The surface covered by this nanobody lay on a bacterial flagellar hook protein with a FlgE/F/G-like D1 domain. It was a patch of strands and loops in which valine, proline, isoleucine and tyrosine side chains were interspersed with acidic ones.

The target sequence was: MYSMQGIVRKSICNATNQFEKLGYVGNNLANMNTRGYKSVNFEQMLKEDGYITGAVRSDYKQGSIQITSNPYDVAISGVGFIPVVSPEGEVAYTRDGSFKQGKDGYLVTNDDWIVGEGIKIPTNCYKFEIKPNGEVFSYDAADTEPKKLGTIPLVRFASQENLEQAGMNKLVPTEDSGEPELVKDHECFCQNNLENSNTNIYSSVSDMLRLNASMLASMRMMKVVDDMYNKAINIRE

The starting nanobody was: QLQLVESGGGLVQAGGSMRLSCAASRNDGIAYYGWHRQAPGKQRELVAKIGVVTTDYADSVKGRFTISRDNTKNTVYLQMNSLKVEDTAVYYCAAYILRKDQTYWGQGTQVTVSS

The predicted pose of the binder on its target:
Amino acid sequence: MYSMQGIVRKSICNATNQFEKLGYVGNNLANMNTRGYKSVNFEQMLKEDGYITGAVRSDYKQGSIQITSNPYDVAISGVGFIPVVSPEGEVAYTRDGSFKQGKDGYLVTNDDWIVGEGIKIPTNCYKFEIKPNGEVFSYDAADTEPKKLGTIPLVRFASQENLEQAGMNKLVPTEDSGEPELVKDHECFCQNNLENSNTNIYSSVSDMLRLNASMLASMRMMKVVDDMYNKAINIRE
Amino acid sequence: QLQLVESGGGLVQAGGSMRLSCAASRNDGIAYYGWHRQAPGKQRELVAKIGVVTTDYADSVKGRFTISRDNTKNTVYLQMNSLKVEDTAVYYCAAYILRKDQTYWGQGTQVTVSS
Repeated sequence: MYSMQGIVRKSICNATNQFEKLGYVGNNLANMNTRGYKSVNFEQMLKEDGYITGAVRSDYKQGSIQITSNPYDVAISGVGFIPVVSPEGEVAYTRDGSFKQGKDGYLVTNDDWIVGEGIKIPTNCYKFEIKPNGEVFSYDAADTEPKKLGTIPLVRFASQENLEQAGMNKLVPTEDSGEPELVKDHECFCQNNLENSNTNIYSSVSDMLRLNASMLASMRMMKVVDDMYNKAINIRE
Repeated sequence: QLQLVESGGGLVQAGGSMRLSCAASRNDGIAYYGWHRQAPGKQRELVAKIGVVTTDYADSVKGRFTISRDNTKNTVYLQMNSLKVEDTAVYYCAAYILRKDQTYWGQGTQVTVSS
């Protein structure tokens, strides 16, 4: 406390850090209903000198799986991601299996990214089937032989916690995450299901309330110091 | 306009090794790269292809040829080992842009395997 400039610097640093954490908490809460969303935490640490620092950590715990009855929806039960390719050729990875049929007949994300290496749905598709191993079939009519349209790939990373968020519920690898590796023998896909966000609404609201109170305390400290400066300036006249 | 430039071809003795390279001028939604070859008097055939996560090889080259890609350089490679006289052909690099349903081809590079 004994340096007014030191108190002001710590108060500004603390307020800035709390504002940054509030942004991450707010983003998690805004995405609580976003399919496959993995929360991003700003973990705060009080240093010995009284300054607060923080580090960003992603939480990849499995969200709950909800039945949707939409044949284009698929959930991943277990560890892994689905590769998707943008119209510009960018590759990203997602846990959000809320897919749709695009205008050109391809299975795409809501923002028109191709799922996997391309699965084209025929115009006369009576039934669309995604096997747990990722194989995708169409039926022209009841009691017809299925046509294989392709396979939805599943990939894993050596260090998934080091994947970087790329927006629109997509992730990209970093040097620390490792490269995507195809999982060849799995039964992880669940058609007609979606994975919910792993964001906890109660803890997020609690965090926002605590952050708001901490920010107010920092603002009050800055006002106390400002009042001390004003009194010192005005004392004498 | 996407352009593909092959390099690395030439003359090699049977049993030898050679590495072909193909540089793409840009990444325009390429779903996969492929290497094709056309021997004199024969139709162009697929040798190997590489997608986002998968690879596939012709039966005649399995175990001898390896396809790989370097996305930072927009480059695809074909490592050819244990070369045979039958592997003599012009090798073409191909890039398939899925949503345009269009394949782009390079100029080709000659590979000659001598006995």

All structures and binding effects described here came from computation rather than measurement. Numbering ran sequentially along each chain, not by an antibody scheme. Each variant was made from, and compared with, the best design so far, called the incumbent. Mutations were always in the binder.

The first variant, Gly51His/Thr54Asn, altered CDR2, where Gly51 grazed target Glu117 and Thr54 hydrogen-bonded to it through both backbone and side chain. The modelled interface deteriorated. His51 and Asn54 both lay against the glutamate, but the backbone bond from position 54 was gone, a loss the added packing may not have repaid.

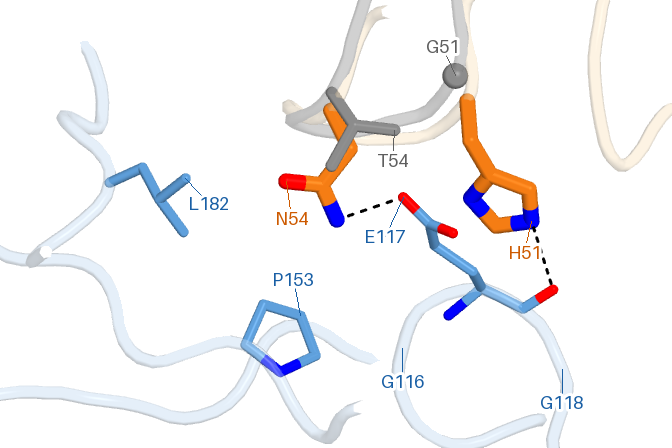
Gly51His/Thr54Asn is shown near target Glu117, Pro153 and Leu182, with old side chains gray, new ones orange and target residues blue. Only one of the repeated predictions is pictured each time, with dashes for its possible hydrogen bonds; the description keeps to bonds found in a majority of the models.

In CDR3, Leu98Pro/Arg99Tyr replaced a leucine resting on target Tyr106 and Ile114, and an arginine salt-bridged to target Asp104 and Asp112. The predicted effect was strongly negative. No reliable pose emerged, suggesting that, in this background, the new residues could not make up for the charge pairs.

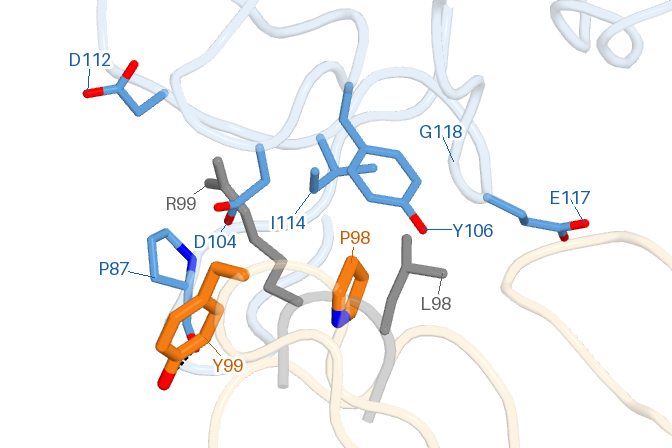
Leu98Pro/Arg99Tyr is shown with target Asp104, Tyr106, Asp112 and Ile114.

Asn27Phe/Arg99Lys changed the same arginine and a CDR1 asparagine that hydrogen-bonded to the backbone of target Gly89. Predicted binding was essentially unchanged, and the incumbent stayed. Phe27 only brushed target Glu88, while Lys99 kept the bridge to Asp104 but not to Asp112. New contacts may have compensated: binder Ile30 met target Val85 and Ile114, and binder Tyr32 bonded to the backbone of target Glu117.

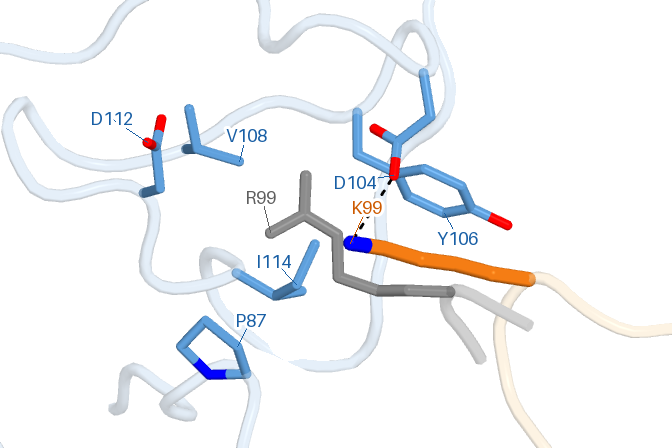
Arg99Lys appears beside target Asp104, Tyr106, Asp112 and Ile114.

Val53Leu/Leu98Met exchanged two hydrophobic residues, the valine lying against target Pro83, Pro153 and Leu182 and the leucine against Tyr106 and Ile114. This variant was a poorer predicted binder. Its placement was uncertain, so contacts offered no explanation, although retaining nonpolar character was evidently not enough.

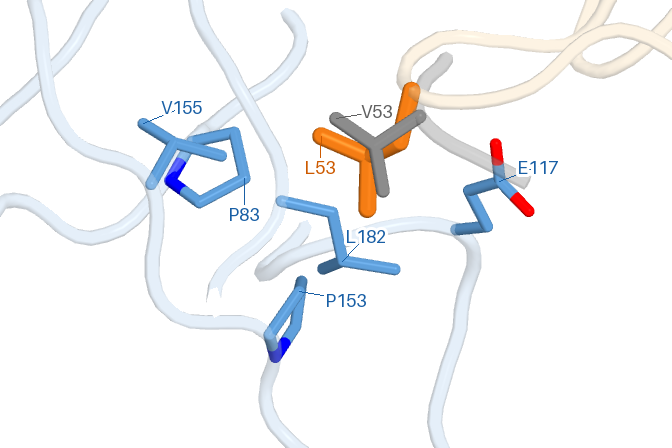
Val53Leu is drawn among target Pro83, Pro153, Val155 and Leu182.

Leu98Ile/Arg99Asn returned to the CDR3 pair that covered target Ile114 and reached the two aspartates. The modelled interface deteriorated sharply, leaving no dependable pose. Asparagine, short and neutral, could not form arginine's salt bridges, though the branching of isoleucine may also have mattered.

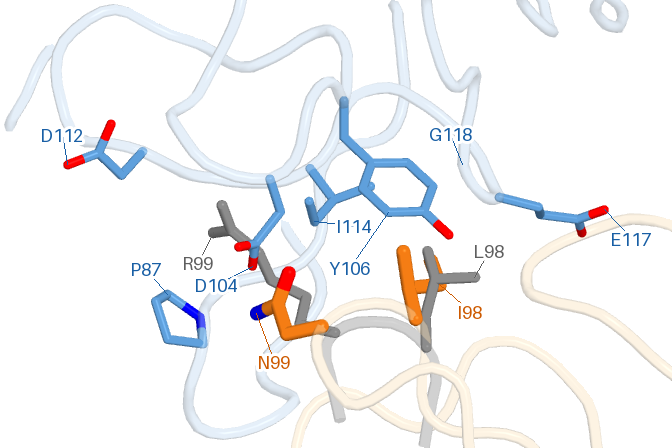
Leu98Ile/Arg99Asn is shown near target Asp104, Tyr106, Asp112 and Ile114.

Gly29Lys/Leu98Trp/Arg99Asn altered that pair along with a glycine that skimmed the target's Pro87 to Gly89 segment. The result was a much poorer predicted binder that could not be placed with confidence. Lost charge pairing and added bulk were both plausible causes.

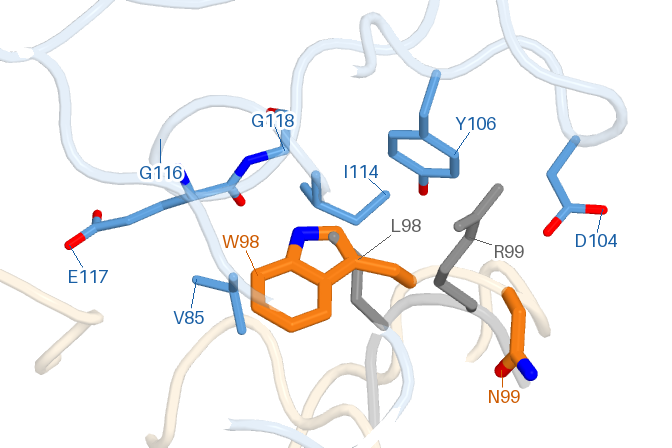
Leu98Trp and Arg99Asn appear with target Asp104, Tyr106 and Ile114.

Asp28Asn/Val53Arg replaced an aspartate in slight contact with target Glu88 and the valine seated on target Pro83, Pro153 and Leu182. The predicted effect was large and negative. No trustworthy pose resulted, but a long, charged arginine seemed ill suited to that nonpolar patch.

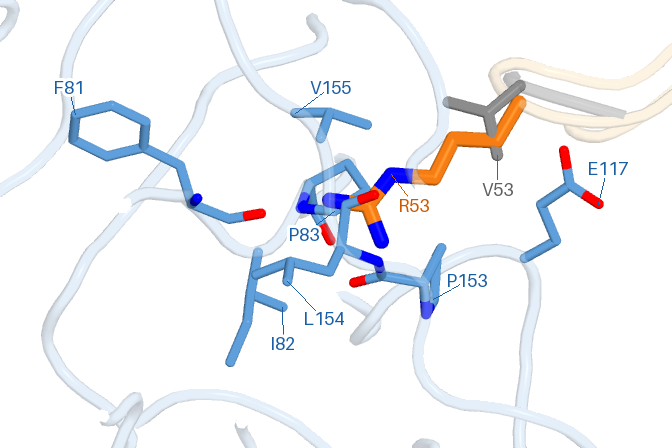
Val53Arg, with the variant laid onto the earlier design's pose, is shown near target Pro83, Pro153 and Val155.

Thr54Ser/Arg99Leu changed the threonine bonded to target Glu117 and the arginine paired with target Asp104 and Asp112. The modelled interface deteriorated greatly, and its geometry was unresolved. Serine retained a hydroxyl whereas leucine offered the aspartates nothing polar, making position 99 the likelier source of the loss.

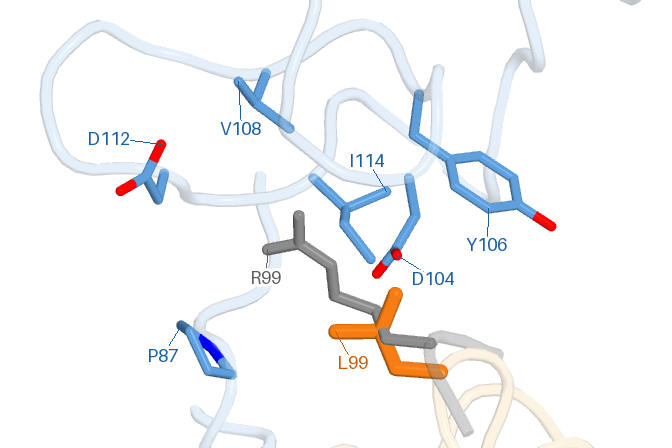
Arg99Leu is drawn beside target Asp104, Asp112 and Ile114.

Tyr32Thr/Leu98Pro/Arg99Tyr combined the earlier CDR3 replacements, over target Tyr106, Ile114 and the aspartates, with mutation of a tyrosine that had no steady target contact. It was a far poorer predicted binder, again without a credible pose. Thr32 thus did not rescue the pair.

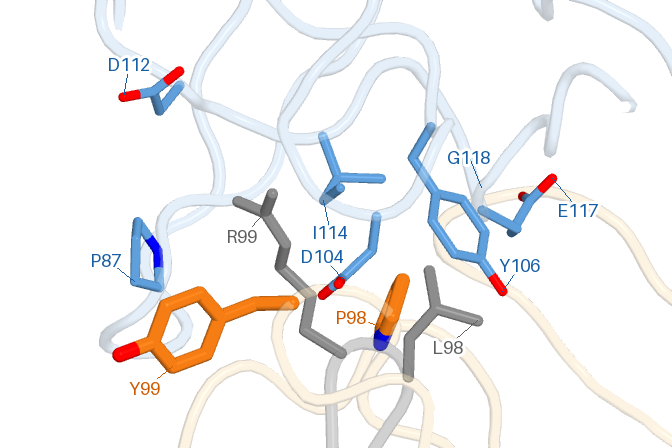
Leu98Pro and Arg99Tyr are shown with target Asp104, Tyr106, Asp112 and Ile114.

Ala31Thr/Tyr96Phe involved one residue in CDR1 and one in CDR3, neither of which touched the target consistently. The modelled interface improved, and this variant became the incumbent. Thr31 and the neighboring Tyr32 now leaned on target Glu117, while Phe96 still made no steady contact. Fuller packing around the glutamate was a plausible reason, but the two mutations were not tested separately.

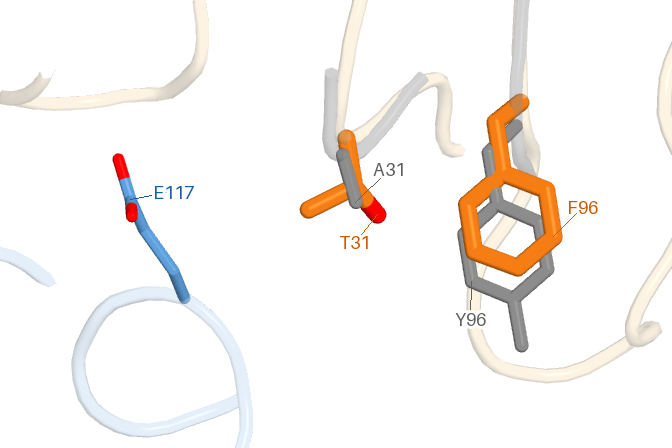
Ala31Thr/Tyr96Phe is shown with target Glu117.

On the new incumbent, Asp28Ser/Tyr32Pro/Val52Pro replaced an aspartate grazing target Pro87 and Glu88, the tyrosine on Glu117, and a valine that touched target Val85 and Val91 and bonded through its backbone to Glu117. The predicted effect was strongly negative. Ser28 and Pro32 made no lasting contact, and Pro52 retained only packing against Glu117. Proline has no backbone NH to donate, which probably explained the missing hydrogen bond.

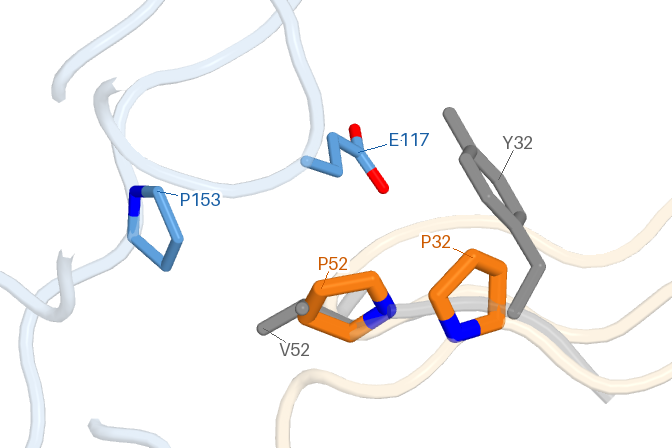
Val52Pro and Tyr32Pro appear near target Glu117 and Pro153, with the old binder laid onto the new pose.

Gly51Thr/Val53Leu/Arg99Leu altered the glycine beside target Glu117, the valine on target Pro83 and Pro153, and the salt-bridging arginine. The modelled interface deteriorated severely, and no pose was convincing. Leu53 and Leu99 had each appeared in an unfavorable variant before, but neither could be singled out.

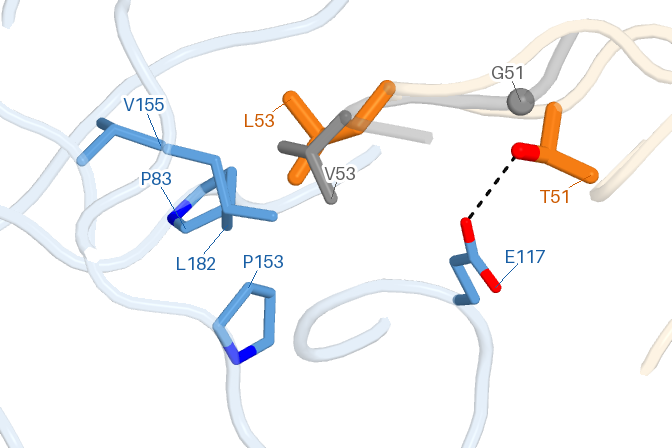
Gly51Thr and Val53Leu are drawn with target Pro83, Glu117, Pro153 and Leu182.

Asp28Asn/Val52Lys changed the aspartate at the edge of target Pro87 and Glu88 and the valine against target Val85, Val91 and Glu117. This was a much poorer predicted binder. Its pose was undetermined, though lysine was presumably a poor match for the two target valines, despite the nearby acid.

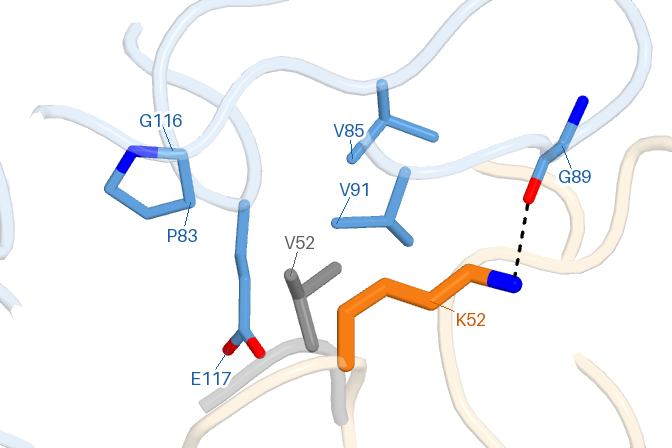
Val52Lys is shown among target Val85, Val91 and Glu117.

Val52Lys/Val53Tyr replaced both CDR2 valines, which covered the target's valine and proline patch and made backbone bonds to Glu117. The predicted effect was negative. The binder shifted: Lys52 kept only its backbone bond, while Tyr53 lay against target Pro83, Pro153 and Val155 and hydrogen-bonded to Tyr93. Binder Asp56 gained a salt bridge to target Lys148, but binder Arg99 lost its bridge to Asp104 and its bond to the Asp112 backbone. The gains around CDR2 apparently did not cover these losses.

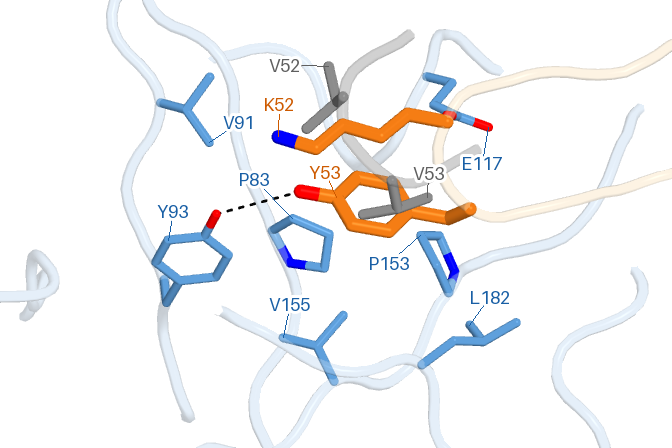
Val52Lys/Val53Tyr appears with target Pro83, Tyr93, Glu117 and Pro153.

Asn27Lys/Thr31Lys/Val52Met changed the asparagine bonded to target Gly89, the threonine on Glu117 and the valine on Val85 and Val91. The modelled interface deteriorated markedly. Lys31 bonded to the Glu117 backbone and Met52 preserved the valine's contacts, but Lys27 lost the Gly89 bond. Binder Tyr32 and Val53 also lost their packing on target Glu117 and Pro83, respectively. The longer side chains may have crowded their neighbors, although the contacts did not fully explain so large a decline.

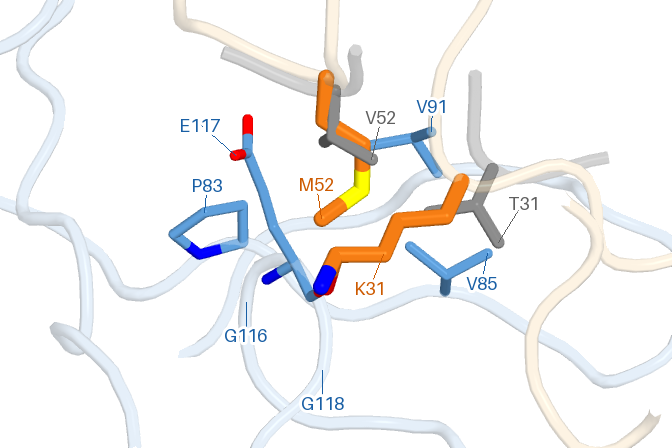
Thr31Lys and Val52Met are shown near target Val85, Val91, Gly116 and Glu117.

Leu98Pro/Arg99Tyr was then made in the incumbent carrying Thr31 and Phe96, where Leu98 touched target Tyr106 and Arg99 still bridged Asp104 and Asp112. This time the predicted effect was positive, and the variant became the incumbent. Pro98 rested on target Tyr106 and Ile114. Tyr99 lay against target Ser86, Pro87 and Ile114 and hydrogen-bonded to the backbone of Val85, Asp112 and Ile114.

CDR1 also engaged more fully: Gly29 formed a backbone-to-backbone bond with target Pro87, and Thr31 touched target Val85 and bonded to the Glu117 backbone, although binder Tyr32, Val52 and Val53 each gave up some packing. Since the same pair had fared badly in the starting design, its benefit depended on Ala31Thr, Tyr96Phe or both. These perhaps helped the loops settle where tyrosine could replace charge pairing with backbone recognition.

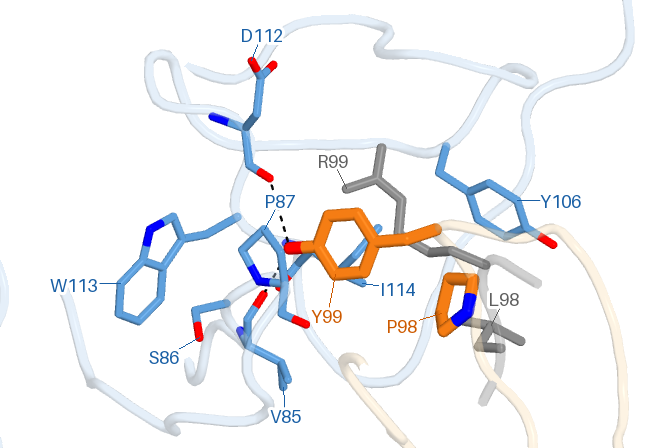
Leu98Pro/Arg99Tyr is drawn with target Val85, Pro87, Tyr106, Asp112 and Ile114.

Tyr32Thr/Ile97Thr/Lys100Arg changed a tyrosine that now only brushed target Glu117 and two CDR3 residues without steady target contacts. The variant was a better predicted binder and was carried forward. None of the new side chains gained a contact, but binder Pro98 now also reached target Gly118. An indirect effect on loop shape was possible, though the contacts left the cause unclear.

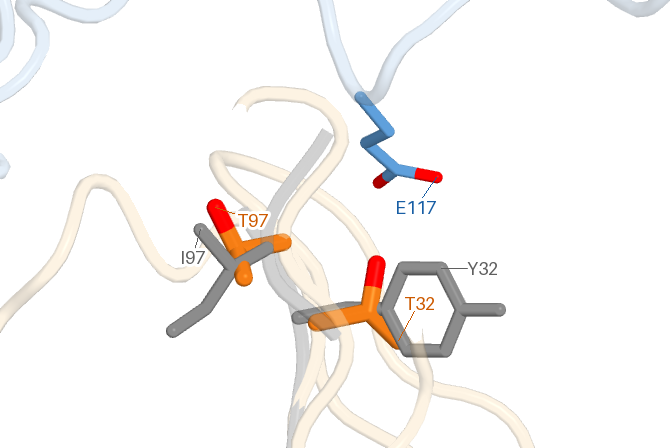
Tyr32Thr and Ile97Thr are shown with target Glu117.

That variant was the best overall, a far better predicted binder than the starting nanobody, with a confidently modelled interface. It carried Ala31Thr/Tyr32Thr/Tyr96Phe/Ile97Thr/Leu98Pro/Arg99Tyr/Lys100Arg.

Its sequence was: QLQLVESGGGLVQAGGSMRLSCAASRNDGITTYGWHRQAPGKQRELVAKIGVVTTDYADSVKGRFTISRDNTKNTVYLQMNSLKVEDTAVYYCAAFTPYRDQTYWGQGTQVTVSS

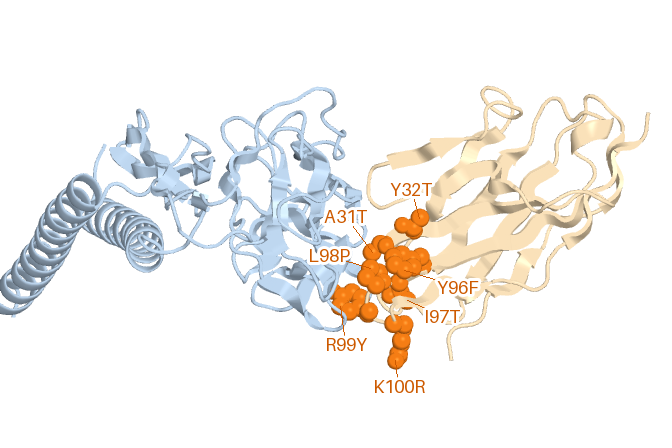
The final complex is shown with the target pale blue, the binder pale orange and side chains that differ from the start as orange spheres.

Taken together, the predictions favored a binder that surrounded target Glu117 with compact residues able to hydrogen-bond: threonines at binder positions 31 and 54 and a free backbone NH at 52. Valines at 52 and 53 suited the adjoining nonpolar surface of target Val91, Pro153 and Val155, while binder Gly29 paired with the backbone of target Pro87. In CDR3, they favored Phe96 and Pro98 against target Tyr106, and Tyr99 reaching the target backbone around Ile114. Binder Asp101 added a bond to Tyr106 and a salt bridge to target Lys120, despite lying near the like-charged Asp104.

Variants with long or charged residues at binder positions 52 or 53, proline at 52, or asparagine or leucine at 99 were all disfavored, although each carried other mutations too. The preference at 99 depended on its surroundings: a positive side chain suited the starting design, and the Pro98 and Tyr99 pair was favored only with Thr31 and Phe96 already in place.